# Side-chain substitutions in a minibinder against uridine kinase

The starting design is a 63-residue minibinder that lays two helices against uridine kinase, the enzyme that phosphorylates uridine and cytidine. All structures and outcomes described here come from computation, and none has been measured experimentally.

Target sequence: MRYDFHMNDARTAPVIIGIAGGSGSGKTTVVRRLTASLGDAKVSVLEHDRYYRDRSDLRLEERAALNYDHPDSLETDLLVQHVKTLRSGEPIQAPQYDFARHNRLDTFDTVQPRTAIIVEGILIFADAPLRALMDVKVFVDADDDTRFIRRLQRDITERGRTVQSVIDQYLGSVKPMHLEFVEPSKRYADIIVPRGGHNDVAIEMLLTLARGLVARG

Starting binder sequence: MSKENKKEFKEAKKKAKKLMKIKDELFQKDKDTYEDPEDKEFAKEHVDRVMDLFYDLFGKDDD

Computed backbone of the complex, before any changes:
């Protein structure tokens, strides 16, 4: 039997905030603004797209042809386990992923428990066990053309893609899966941020709620 | 609760009260971004949900 003293600084459960939205919607901007408002030392970020399943069994050309926008492509049960572990006060080993090569790396990031845990991804609301862990669910919405243009620019500059391959992937899997899984998951959101990370009103509501939740403990 | 956390909570509560006073104006603009009737109904429920979260966290409008 253990005494807990009045001076025990044990934290209550951390605040878990989900940030969803389609590819190119501005989720990264919202995560950055949340982290800045709460303070880096109080925030841990888990990115769902680091949890793509290892497909080292396939050649690069075969991996590049997979449907990465279907929920089955992601090791979401591991992410659920990691969120629960962080919530209990223990660190986790987050997978690392090479988007240019469509491959999981052999290295990991150690992620520390903190008072706020941000879970970010396009499909995080499509998974009921994961969504059930979240205290606040945010969907970042943006026009389809804006999202496509942002995705195109990122994939060309950062991931070694050609324009044609981005178009082919978008029409073949990204858009159909967005319509089937991502867009419908918006119904689970507590806060919707239309027009991306530049909607100051919706973001003010999010920051106000998050700061209050974290401060309360 | 730390002295810093008490101050942060009070400031967040003050901001929430301000947002709640103009909520109809703010959330009407948000609802108008939806064209589909089903999405407009979700926007209404979303507005109510955000207000419930503010009330649960900061309490009812007691002044």
């Amino acid at each position: 039997m253990r005494y807990d003293f009045h001076m025990n600084d044990a934290r209550t459960a951390p605040v878990i905030i989900g940030i969803a939205g389609g590819s190119g919607s501005g989720k990264t901007t919202v995560v950055r603004r949340l982290t800045a408002s709460l303070g880096d030392a109080k925030v841990s970020v888990l990115e769902h797209d680091r949890y793509y399943r290892d497909r080292s069994d396939l050649r690069l050309e075969e991996r590049a042809a997979l449907n990465y926008d279907h929920p089955d492509s992601l090791e979401t049960d591991l992410l659920v386990q990691h969120v629960k572990t962080l919530r209990s006060g223990e660190p986790i080993q987050a997978p690392q992923y090479d988007f240019a090569r469509h491959n999981r790396l052999d290295t990991f990031d150690t992620v520390q428990p903190r008072t706020a845990i941000i879970v970010e991804g396009i499909l995080i609301f499509a998974d009921a066990p994961l969504r059930a862990l979240m205290d606040v669910k945010v969907f970042v919405d943006a026009d389809d053309d804006t999202r496509f243009i942002r995705r195109l620019q990122r994939d060309i500059t950062e991931r070694g893609r050609t324009v044609q391959s981005v178009i082919d992937q978008y029409l073949g899997s990204v858009k159909p899966m967005h319509l089937e899984f991502v867009e419908p998951s918006k119904r689970y959101a507590d806060i919707i941020v239309p027009r991306g990370g530049h909607n100051d009103v919706a973001i003010e509501m999010l920051l106000t709620l998050a700061r209050g939740l974290v401060a309360r403990g | 609760m730390s002295k810093e956390n008490k101050k942060e909570f009070k400031e967040a509560k003050k901001k929430a009260k301000k947002l709640m006073k103009i909520k109809d104006e703010l959330f009407q603009k948000d609802k108008d971004t939806y064209e589909d009737p089903e999405d407009k109904e979700f926007a209404k429920e979303h507005v109510d949900r955000v207000m419930d979260l503010f009330y649960d966290l900061f309490g009812k409008d007691d002044d």

The binder sits along the target's C-terminal helix and the strand and loops before it. Its first helix places F9, A12, L19 and L26 along the target helix, while E8 and K15 form salt bridges with target R211 and E204. Its second helix adds the nonpolar V50, L53, F54, L57 and F58, and H46 hydrogen-bonds to the backbone of target D190 and I192. Each mutant is compared with the reference, the best design so far, which is initially the starting design.

1. F to L at position 9 is predicted to be strongly deleterious. Binder F9 rests against target G212, A215 and R216, whereas the mutant cannot be placed reliably. Glycine leaves a hollow on a helix surface, which a broad ring probably covers better than leucine does.

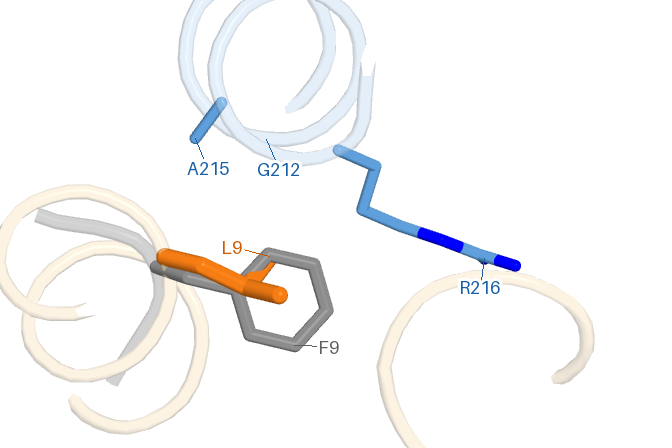
F to L at position 9 beside target G212, A215 and R216, with the old side chain gray, the new one orange and target residues blue. In every panel, a dashed line is a polar contact in that particular model; only those that persist from model to model count as bonds in the text.

2. F to W at position 54 ranks far worse. The phenylalanine lies against target M205, T208 and L209, and with tryptophan no dependable binding mode emerges. The larger indole may not fit this largely nonpolar patch.

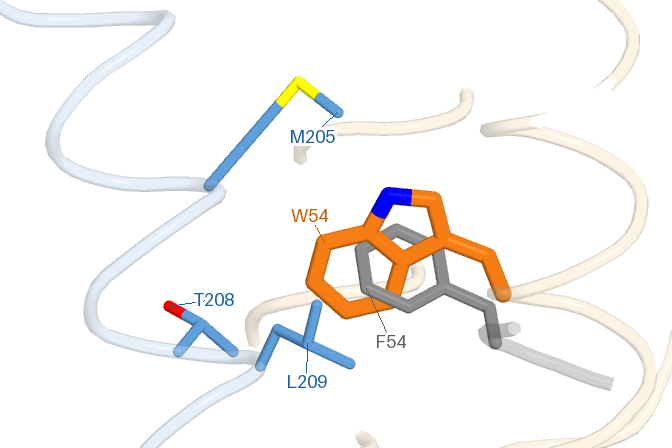
F to W at position 54, with target M205, T208 and L209.

3. With E to H at position 8, the modelled interaction gets much weaker. Binder E8 pairs with target R211, and the mutant's placement is uncertain. Histidine is shorter and mostly uncharged, so loss of the salt bridge is a likely cause.

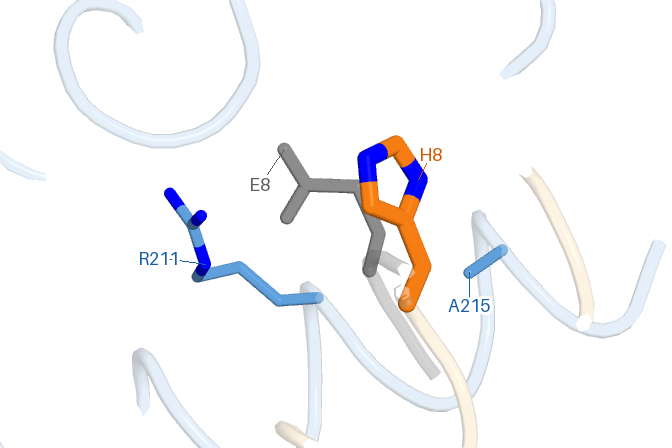
E to H at position 8, overlaid on the reference pose near target R211 and A215.

4. F to I at position 9 ranks far below the reference. No convincing complex remains in which to examine the contacts with target G212, A215 and R216. Together with the leucine result, this suggests that hydrophobicity is insufficient here without the ring's size or flatness.

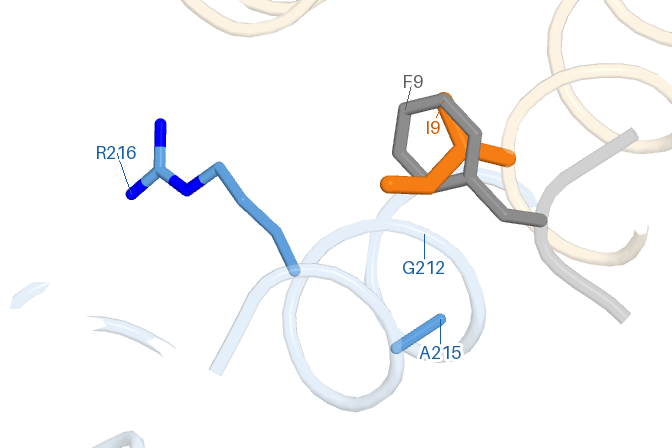
F to I at position 9, with target G212, A215 and R216.

5. L to Y at position 19 is predicted to be highly deleterious. Leucine touches target M205 and T208, while the tyrosine mutant has no well-defined position on the target. A long, rigid ring with a polar tip may be hard to accommodate between the helices.

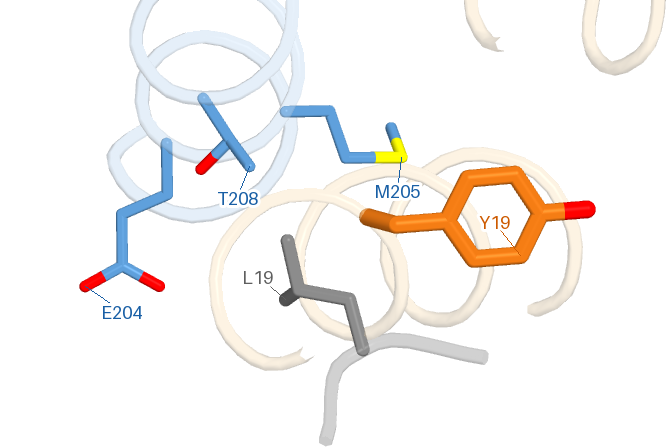
L to Y at position 19, overlaid on the reference pose near target E204, M205 and T208.

6. D to F at position 30, together with T to S at position 33, is predicted to be beneficial. Where aspartate only grazes target P194, phenylalanine lies against P194, A202 and M205, plausibly a better match for this nonpolar surface. Binder S33 keeps the P194 contact and adds a hydrogen bond to target R195. Elsewhere, binder K15 loses its salt bridge to target E204 and approaches the like-charged R211. Neither substitution can be credited alone, and both pass into the new reference.

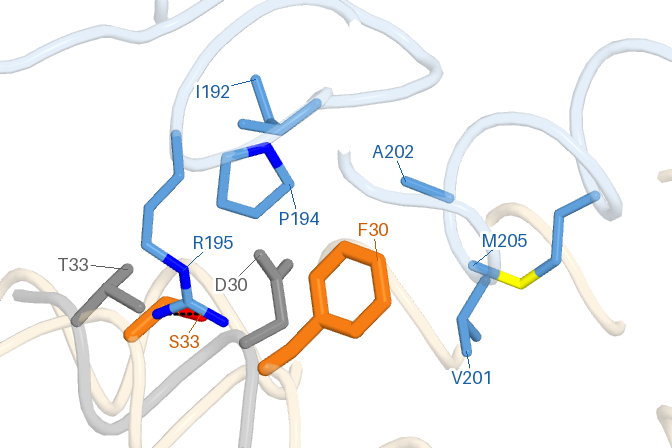
D to F at position 30 and T to S at position 33, with target P194, R195, A202 and M205.

7. F to V at position 54 greatly weakens the modelled interaction. The mutant cannot be positioned with confidence, and valine is probably too short to span target M205, T208 and L209. Since tryptophan also fares badly, the site appears to need a close match in size.

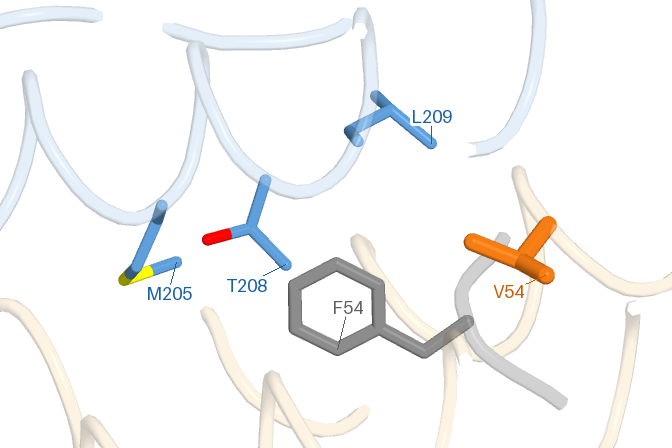
F to V at position 54, with target M205, T208 and L209.

8. L to I at position 26 ranks better and is carried forward. In the reference, leucine only brushes target V201 and M205. Isoleucine settles against both, and binder F30 also reaches V201. Branching nearer the backbone seems to tighten this hydrophobic cluster enough to outweigh the loss of binder H46's hydrogen bonds to target D190 and I192.

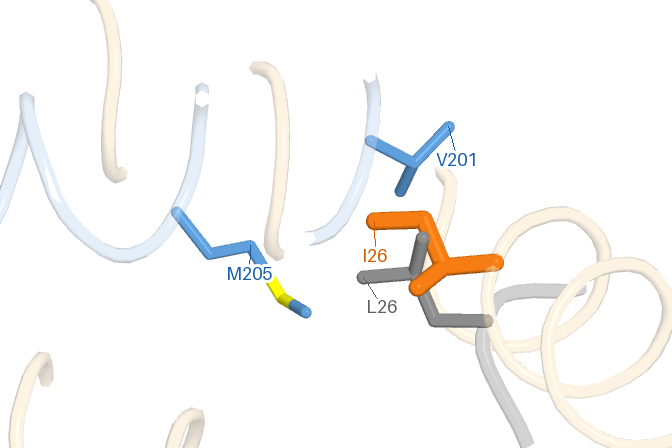
L to I at position 26, with target V201 and M205.

9. L to N at position 53 is predicted to be severely deleterious. Leucine meets target L209, but the mutant yields no trustworthy arrangement. Burying a polar amide against that hydrocarbon would probably cost hydration with little in return.

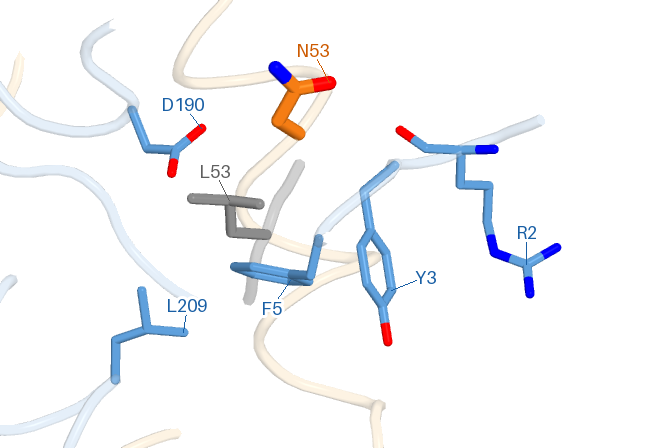
L to N at position 53, overlaid on the reference pose near target D190 and L209.

10. F to L at position 30 is predicted to be neutral, and the reference keeps phenylalanine. Leucine holds on to target P194 and V201 but gives up A202 and M205, while binder L53 gains contact with target D190. A smaller nonpolar side chain apparently suffices here.

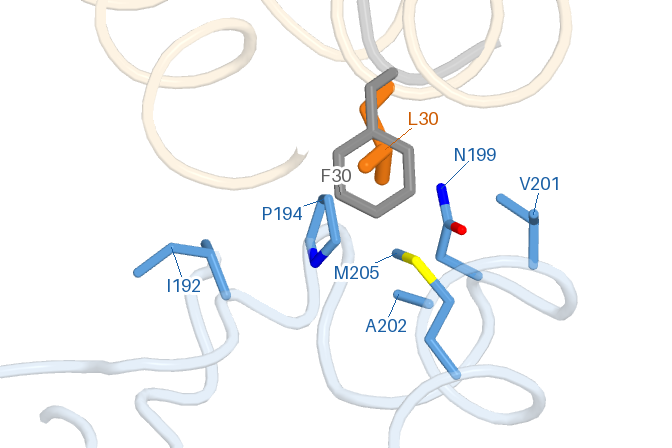
F to L at position 30, with target P194, V201, A202 and M205.

11. A to W at position 12 ranks much worse. Alanine sits against target R211, and the tryptophan mutant finds no reliable fit. The helices probably approach too closely here to admit an indole.

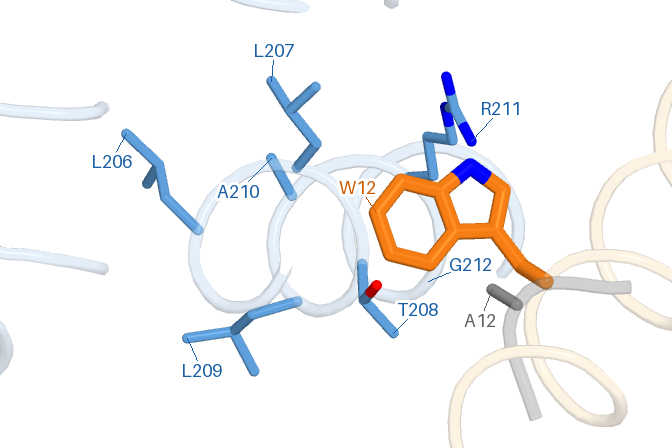
A to W at position 12, overlaid on the reference pose near target T208, R211 and G212.

12. Y to M at position 34, combined with L to I at position 53, makes the modelled interaction far weaker. Methionine loses tyrosine's hydrogen bond to target D141 and scarcely reaches P194, while isoleucine still meets target L209. Binder F30 and F42 also lose contact with target V201 and K186, respectively. The missing tyrosine is a plausible cause, but the effects of the two substitutions cannot be separated.

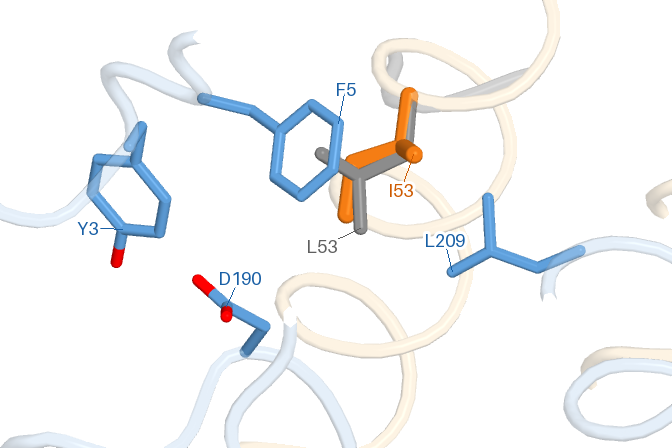
L to I at position 53, with target D190 and L209.

13. M to I at position 1 leaves the ranking about the same and is not retained. Methionine leans on target R216, whereas isoleucine only skims A215 and R216. Contact from this presumably mobile chain end seems to matter little.

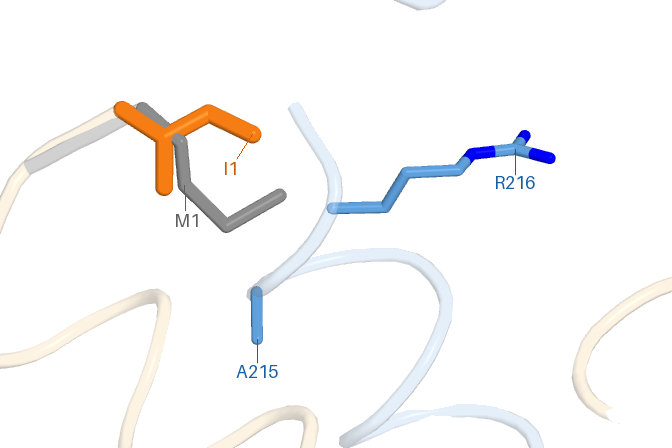
M to I at position 1, with target A215 and R216.

14. N to Y at position 5 ranks worse. Both side chains touch target A215, so the contacts do not explain the decline.

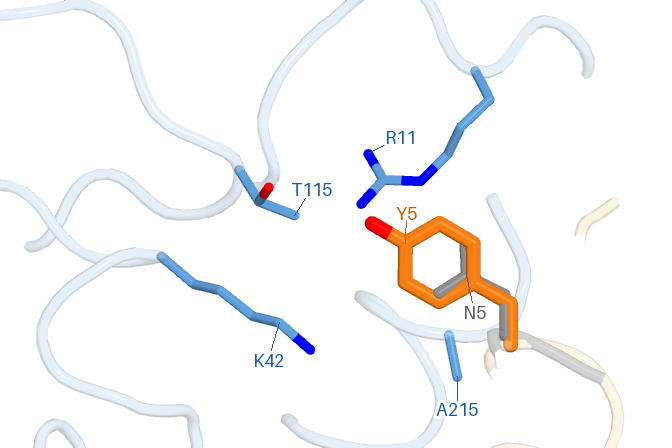
N to Y at position 5, with target R11, K42, T115 and A215.

15. With L to E at position 53, the modelled interaction weakens sharply, and the binder's placement becomes uncertain. A carboxylate would face the nonpolar target L209 and lie near the acidic D190. As with asparagine, polarity seems poorly suited to this site.

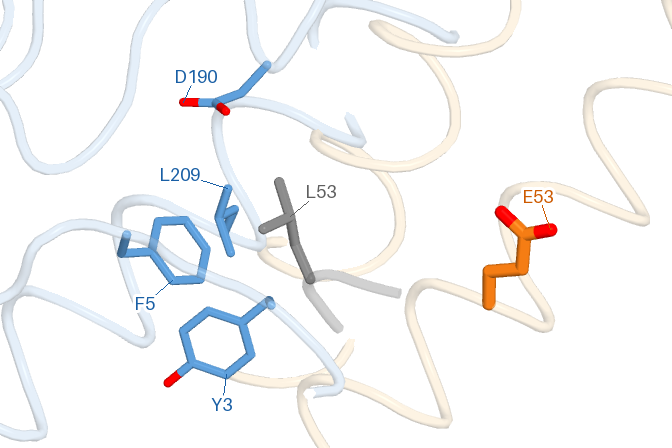
L to E at position 53, overlaid on the reference pose near target D190 and L209.

16. H to K at position 46 is predicted to be strongly beneficial, and this mutant becomes the reference. Histidine hydrogen-bonds to the backbone of target A189 and touches I191 and I192. Lysine bonds to the backbone of both R187 and A189 while lying against A189 and I192. Its flexible chain probably brings a charged donor within better reach of the carbonyl oxygens. Binder K15 also regains its salt bridge with target E204, and binder Y34 and F42 add packing against target D141 and R187, respectively.

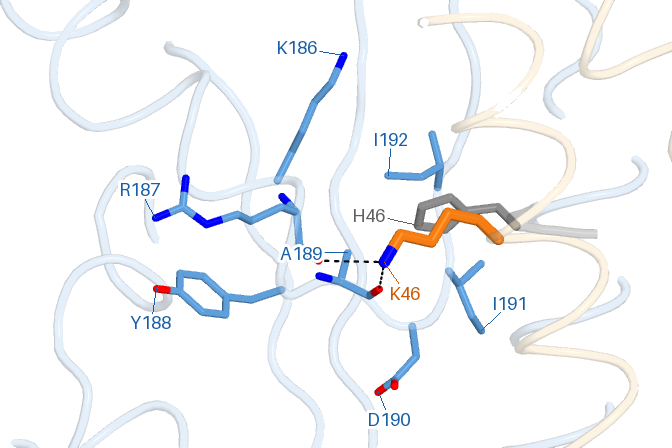
H to K at position 46, with target R187, A189, I191 and I192.

The best design overall is mutant 16, which ranks far better than the start and has a confidently predicted interface. It carries L to I at position 26, D to F at position 30, T to S at position 33 and H to K at position 46.

Final binder sequence: MSKENKKEFKEAKKKAKKLMKIKDEIFQKFKDSYEDPEDKEFAKEKVDRVMDLFYDLFGKDDD

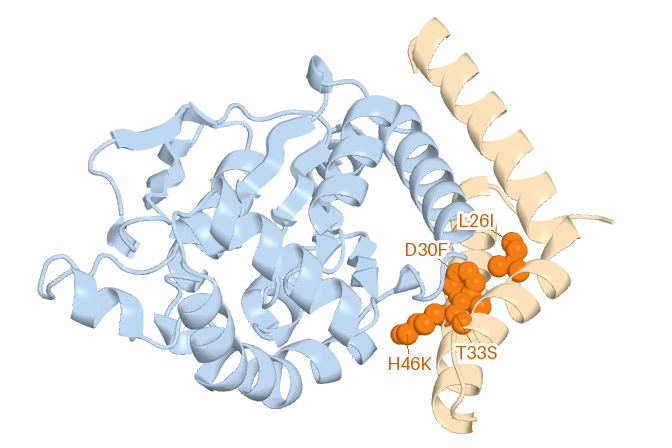
The final complex, with the target pale blue, the binder pale orange and the side chains that differ from the start as orange spheres.

The predictions favor a binder that covers the target's C-terminal helix with closely fitted nonpolar side chains: phenylalanine at positions 9 and 54, leucine at 19 and 53, isoleucine at 26 and a small alanine at 12. At position 30, facing target P194 and V201, phenylalanine and leucine serve about equally well.

Around this core, they favor glutamate at position 8 opposite target R211 and lysine at 46 to engage the backbone of target R187 and A189. Serine at 33 and tyrosine at 34 supply further modelled hydrogen bonds, although the evidence for each comes from paired substitutions. The predictions argue against large aromatics at positions 5, 12 and 19, aliphatic replacements at 9, a much smaller or larger side chain at 54, and polar or acidic groups at 53.